# Mutating an antibody Fv against colicin

The target was colicin: MKKLPDWLYIWIVKALLGEIYPSIRAIAVGFNAERTLILRYYLDREMEESDRESIDDVIANILANTSSNDEIKNVVDEVFFDLRSFKDLEPLDGFVYLRKEIK

The starting Fv, with the heavy and light chains each numbered sequentially, was: VH: EVQLVQSGAEVKKPGASVKVSCKASGYTGRYLTMHWVRQAPGQGLEWIGGIDPFIGREYYRRKFQGRVTMTADTSTSTVYMELSSLRSEDTAVYYCARLYVESGDYTYYWGQGTLVTVSS VL: DVQVTQSPSSLSASVGDRVTITCRSSQSLYDSKFGNLLSWYLHKPGKAPQLLIYLVSTRASGVPDRFSGSGSGTDFTLTISSLQPEDFATYYCQQSYTDVWTFGQGTKVEIK

Nothing was measured at the bench; every structure and outcome here was a computed prediction.

## 1. Light Phe34

When light phenylalanine 34 to histidine was introduced into the starting template, predicted binding declined sharply. In CDR-L1, Phe34 had rested against target Phe31, Asn32 and Ala33. The variant could not be placed reliably on the target, suggesting that a smaller, more polar ring suited this partly hydrophobic patch poorly.

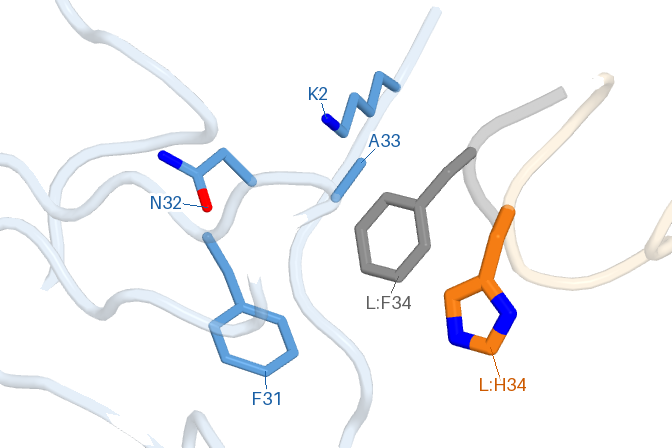
Light phenylalanine 34 to histidine, overlaid on the template's pose, with the old side chain gray, the new one orange and target Lys2, Phe31, Asn32 and Ala33 blue. Each close-up shows one of several predicted models, with close polar atoms joined by dashes; the discussion ignores those that don't recur across predictions.

## 2. Light Phe34 and Asp99

The variant with light phenylalanine 34 to tyrosine and light aspartate 99 to glutamate was compared with the template, and its modelled binding was judged far worse. Asp99, in CDR-L3, had formed salt bridges with target Arg35 and Lys73. Both mutations were conservative, adding a hydroxyl to the ring and a methylene to the acid, yet no dependable pose emerged. Either could have been responsible.

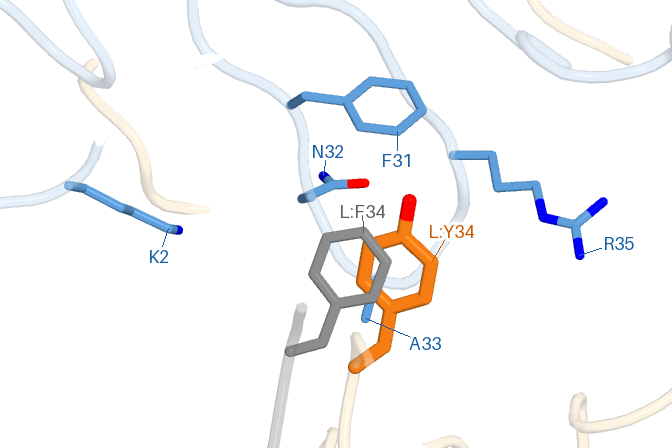
Light phenylalanine 34 to tyrosine, with target Phe31, Asn32, Ala33 and Arg35.

## 3. Heavy Arg57 and light Asp99

What heavy arginine 57 to glycine and light aspartate 99 to glutamine did was greatly reduce predicted binding. Arg57, in CDR-H2, had paired with target Asp70, so both mutations removed a charge used in salt bridges. That was a plausible cause, but the variant's placement was too uncertain to show new contacts.

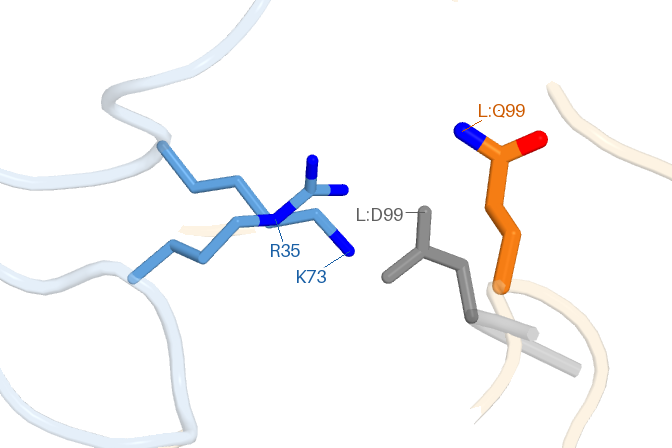
Light aspartate 99 to glutamine, overlaid on the template's pose, with target Arg35 and Lys73.

## 4. Heavy Asp52

Benchmarked against the template, the heavy aspartate 52 to isoleucine variant ranked higher for predicted binding. This CDR-H2 position gave up its salt bridge with target Lys73 but still packed against that residue, whose long aliphatic stem can suit a hydrophobic neighbour.

The pose shifted. Heavy Tyr31 gained a hydrogen bond to target Asp56, packing on target Ile59 and a backbone-to-backbone bond with target Val75. Heavy Thr33 lost a hydrogen bond to target Asn74, and heavy Phe54 left target Leu63 and Asn74. The benefit probably came from this wider rearrangement. The variant became the template.

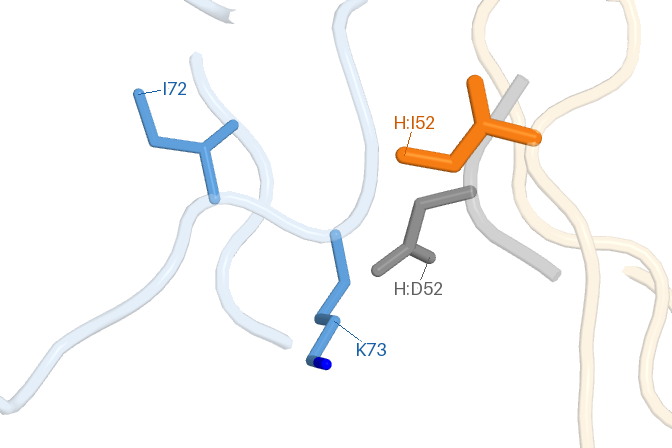
Heavy aspartate 52 to isoleucine, with the old binder overlaid on the new pose beside target Ile72 and Lys73.

## 5. Heavy Leu99

Heavy leucine 99 to histidine was worth a look, because it severely impaired predicted binding. From CDR-H3, leucine had packed against target Glu34, Thr36 and Asn74, whereas histidine only grazed Glu34 and Asn74. Target Glu34 also lost packing from heavy Tyr106 and a hydrogen bond from heavy Tyr108. The flat, polar ring apparently could not fill leucine's place, and a new salt bridge from light Lys33 to target Asp93 did not compensate.

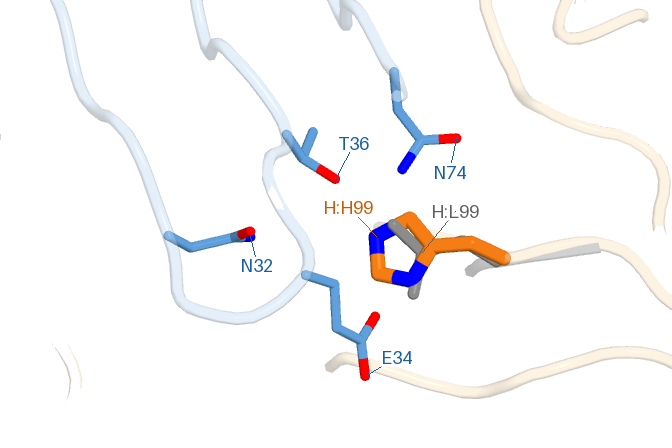
Heavy leucine 99 to histidine, with target Asn32, Glu34, Thr36 and Asn74.

## 6. Heavy Leu32 and light Tyr97

When heavy leucine 32 to tyrosine and light tyrosine 97 to glutamine were introduced, predicted binding held about steady. In CDR-H1, Leu32 had lain against target Asn74, while tyrosine merely brushed it and Lys73. Light position 97, in CDR-L3, lost its backbone hydrogen bond to target Arg35. In a shifted pose, heavy Tyr31 and Phe54 replaced heavy Ile55 against target Leu63, perhaps offsetting the losses. Neither mutation was kept.

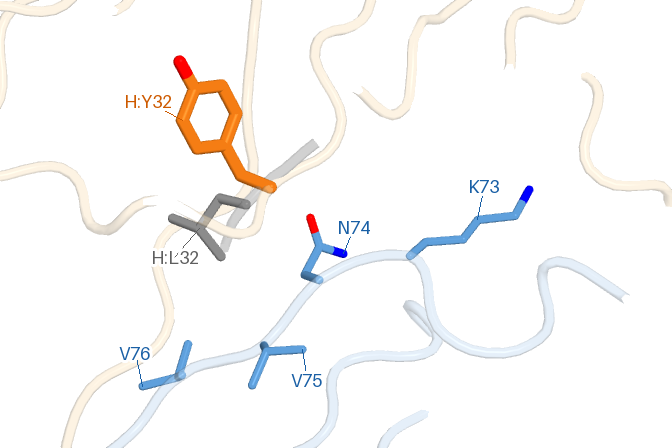
Heavy leucine 32 to tyrosine, with target Lys73, Asn74, Val75 and Val76.

## 7. Heavy Arg30 and Tyr31

The effect of heavy arginine 30 to glutamate with heavy tyrosine 31 to phenylalanine was to reduce modelled binding. In CDR-H1, Arg30 had sat near the like-charged target Arg52; glutamate removed that repulsion but found no lasting partner. Phe31 kept the backbone bond with target Val75 but, lacking a hydroxyl, lost the hydrogen bond to target Asp56. That loss may have contributed, although variant 6 had tolerated it.

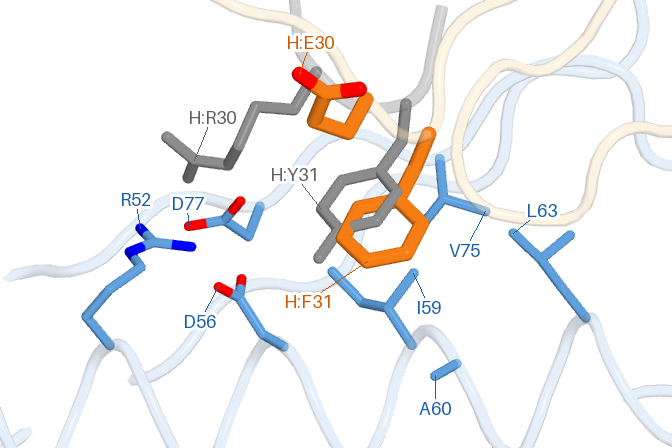
Heavy arginine 30 to glutamate and tyrosine 31 to phenylalanine, with target Arg52, Asp56, Ile59, Leu63 and Val75.

## 8. Heavy Ile55 and Tyr106

Set against the template, the variant with heavy isoleucine 55 to lysine and heavy tyrosine 106 to arginine ranked lower for predicted binding. Ile55, in CDR-H2, had packed against target Leu63, and Tyr106, in CDR-H3, had packed against and hydrogen-bonded to target Glu34. The pose moved, leaving Lys55 skimming target Thr66, Glu71 and Ile72, and Arg106 skimming target Asn32 and Ile38. Fitted contacts seemed to have been traded for flexible charges that formed no salt bridges.

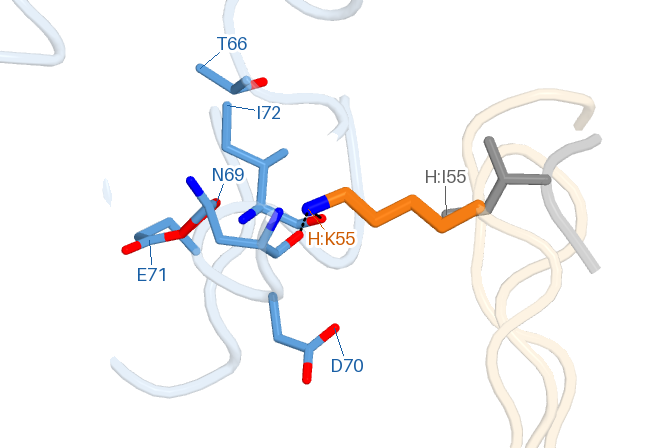
Heavy isoleucine 55 to lysine, with the old binder overlaid on the new pose beside target Thr66, Glu71 and Ile72.

## 9. Light Leu37 and Tyr97

Light leucine 37 to valine with light tyrosine 97 to threonine deserved a look, because the pair improved predicted binding. Local contacts did not explain this: Val37, in CDR-L1, still lay against target Ala33, and Thr97 kept the backbone bond to target Arg35. Elsewhere, light Lys33 gained packing on target Phe31 and a salt bridge with target Asp93, while light Asp99 paired with target Arg35. The smaller side chains may have let the loops settle differently. Both mutations entered the template.

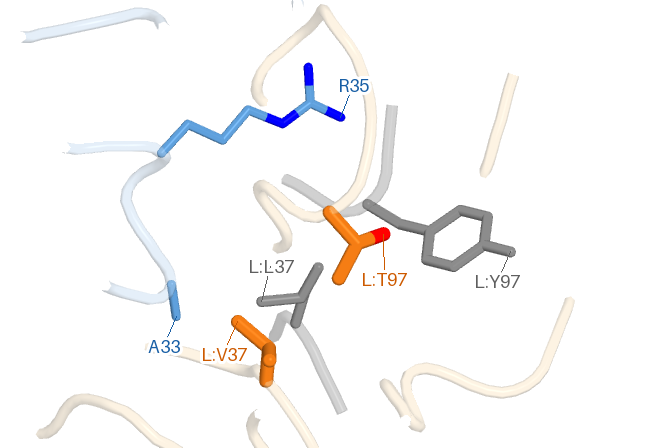
Light leucine 37 to valine and tyrosine 97 to threonine, with target Ala33 and Arg35.

## 10. Light Ser39 and Thr97

When light serine 39 to leucine and light threonine 97 to tyrosine were introduced, predicted binding improved. Ser39, in CDR-L1, had made no consistent contact, whereas leucine just reached target Glu34. The restored Tyr97 kept the backbone bond to target Arg35. Heavy Tyr106 gained packing on target Asn32, and light Lys33 left target Phe31. Leucine may have supported the residues around target Glu34, though its effect was not isolated. This variant became the template.

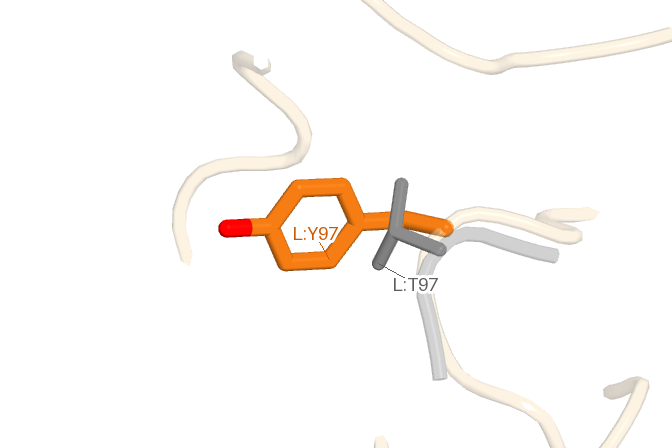
Light threonine 97 to tyrosine, with no target residue near enough to draw.

## 11. Heavy Tyr27

The heavy tyrosine 27 to aspartate variant was assessed against the template, and its predicted binding was judged roughly equivalent. This CDR-H1 tyrosine had only grazed target Val76, and aspartate made no stable contact, so there was probably little to lose. The template was retained.

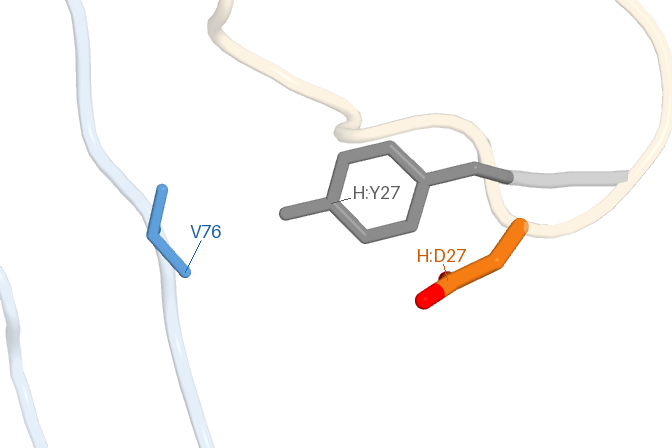
Heavy tyrosine 27 to aspartate, with target Val76.

## 12. Heavy Gly104

What heavy glycine 104 to glutamate did, basically, was leave computed binding as it was. The CDR-H3 glycine had no regular partner, and glutamate came near the like-charged target Glu90. Any repulsion seemed mild, perhaps because the side chain could turn toward solvent. The mutation was not kept.

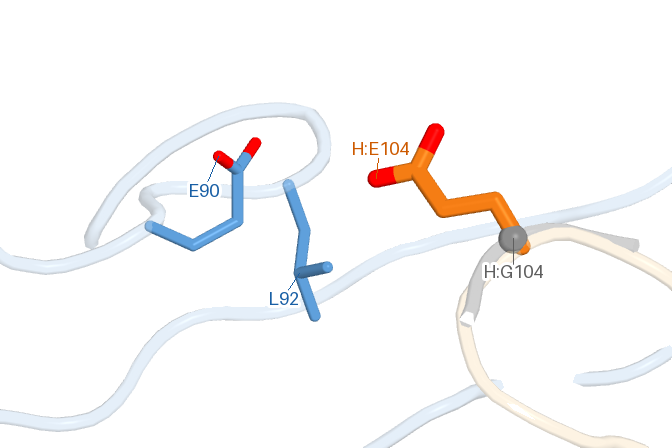
Heavy glycine 104 to glutamate, with target Glu90 and Leu92.

## 13. Heavy Tyr100 and Tyr106

Benchmarked against the template, the variant with heavy tyrosine 100 to arginine and heavy tyrosine 106 to glutamate ranked lower for expected binding. Position 100, in CDR-H3, made no persistent contact in either form. Tyr106 had packed against target Asn32 and Glu34 and hydrogen-bonded to the latter; its replacement put one negative charge against another. Target Glu34 also lost packing from heavy Tyr108 and a hydrogen bond from light Ser96. Heavy Glu106 was the likelier cause, though Arg100 could have disturbed the loop.

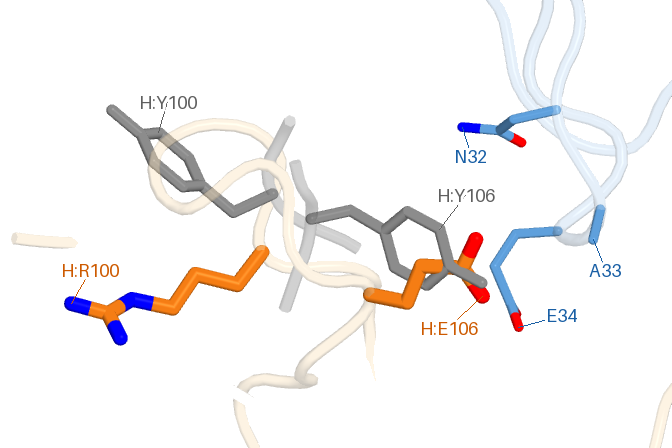
Heavy tyrosine 100 to arginine and tyrosine 106 to glutamate, with target Asn32, Ala33 and Glu34.

## 14. Heavy Thr33 and Ile52

Heavy threonine 33 to phenylalanine with heavy isoleucine 52 to leucine was worth noting, because it hardly moved predicted binding. In CDR-H1, Phe33 preserved the backbone's bonds to target Lys73 and Asn74, and replaced threonine's side-chain bond to Lys73 with packing. Leu52 lay against target Leu63 instead of Lys73, which also lost contact with heavy Tyr59. The new ring may have made up for both departures. The template stayed unchanged.

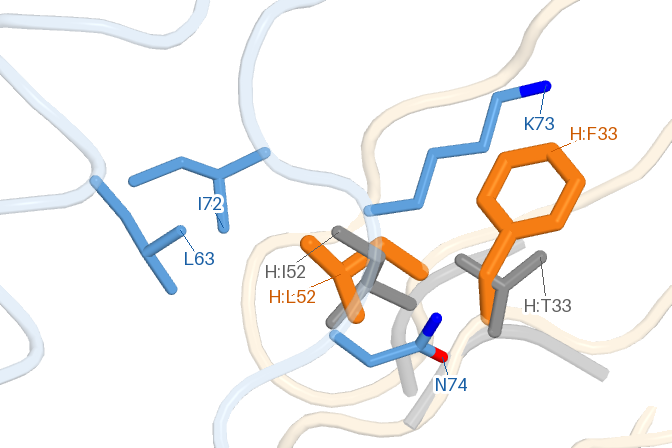
Heavy threonine 33 to phenylalanine and isoleucine 52 to leucine, with target Leu63, Ile72, Lys73 and Asn74.

## 15. Light Leu39

When light leucine 39 to phenylalanine was introduced, predicted binding declined steeply. The ring pressed against target Glu34, which leucine had scarcely reached, and heavy Tyr106 lost its hydrogen bond to that residue. The added bulk probably crowded the polar network there, so closer contact brought no benefit.

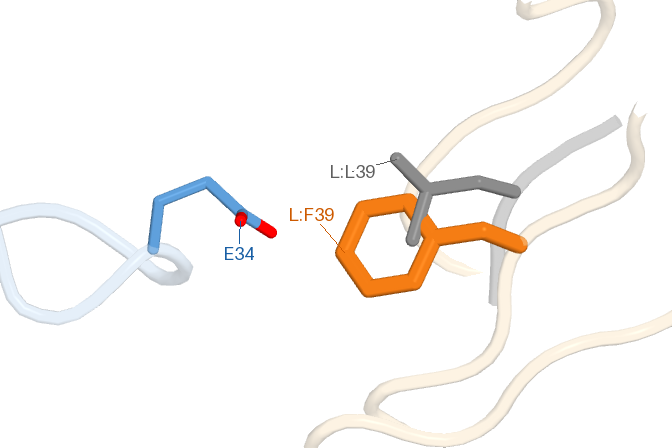
Light leucine 39 to phenylalanine, with target Glu34.

## 16. Heavy Leu32 and Arg57

The variant with heavy leucine 32 to phenylalanine and heavy arginine 57 to asparagine was weighed against the template, and its modelled binding was judged far worse. Packing on target Asn74 dwindled to a light touch from Phe32. Asn57 lost arginine's hydrogen bond to the target Leu63 backbone and only brushed target Asp70, while heavy Tyr31 lost its bond to target Asp56. Variant 6 had absorbed similar losses, so the contacts did not fully explain the drop.

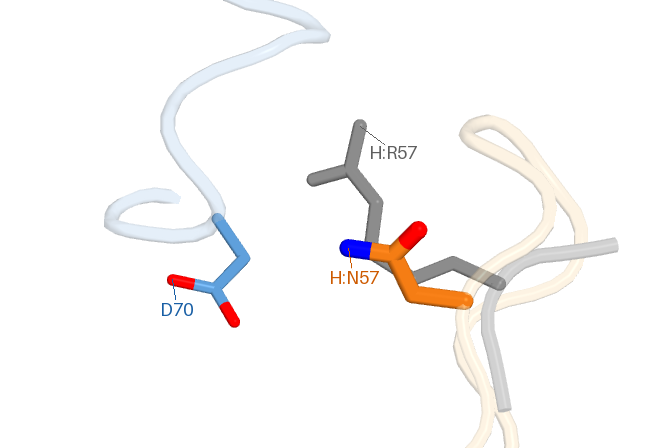
Heavy arginine 57 to asparagine, with the old binder overlaid on the new pose beside target Asp70.

## 17. Heavy Ile55

Heavy isoleucine 55 to valine essentially left predicted binding where it was. Both branched side chains packed against target Leu63, suggesting that isoleucine's extra carbon was dispensable. The mutation was not carried forward.

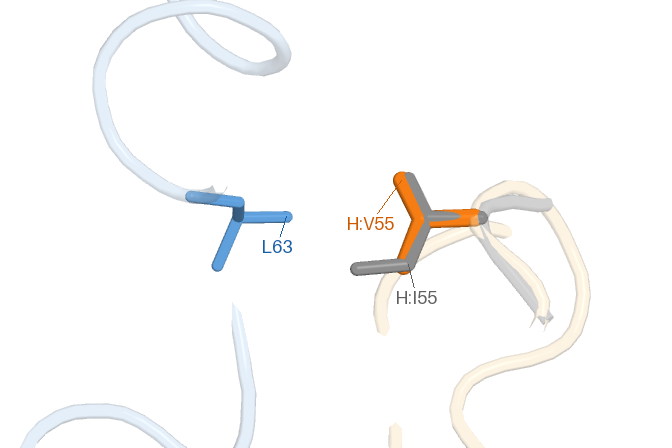
Heavy isoleucine 55 to valine, with target Leu63.

## The best design and what the predictions favored

Variant 10 was the best overall, with a confidently modelled interface and far better predicted binding than the start. It carried heavy aspartate 52 to isoleucine, light leucine 37 to valine and light serine 39 to leucine.

Its sequence was: VH: EVQLVQSGAEVKKPGASVKVSCKASGYTGRYLTMHWVRQAPGQGLEWIGGIIPFIGREYYRRKFQGRVTMTADTSTSTVYMELSSLRSEDTAVYYCARLYVESGDYTYYWGQGTLVTVSS VL: DVQVTQSPSSLSASVGDRVTITCRSSQSLYDSKFGNVLLWYLHKPGKAPQLLIYLVSTRASGVPDRFSGSGSGTDFTLTISSLQPEDFATYYCQQSYTDVWTFGQGTKVEIK

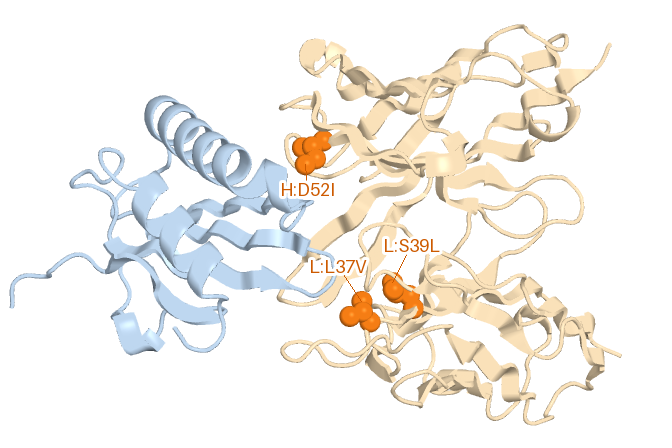
The whole final complex, with the target pale blue, the binder pale orange and side chains that differ from the start as orange spheres.

The predictions favored surrounding target Glu34 with neutral hydrogen-bond donors (heavy Tyr106, heavy Tyr108 and light Ser96) and aliphatic packing from heavy Leu99. Nearby, they favored a nonpolar ring at light 34 against target Phe31, Asn32 and Ala33, and the combination of light Val37 and Leu39.

Along target Lys73 to Val75, the favored pose used backbone bonds from heavy 31 and 33, with heavy Tyr31 also reaching target Asp56. Aliphatic side chains suited heavy 32, 52 and 55, facing target Asn74, Lys73 and Leu63 respectively. Heavy Arg57 and light Asp99 appeared worth keeping, although each was changed only alongside another mutation.

The predictions argued against histidine at heavy 99 or light 34, against a bulky ring at light 39 and, less certainly, against charges at heavy 55 or 106. Every variant that cost target Glu34 a hydrogen bond was predicted to bind worse.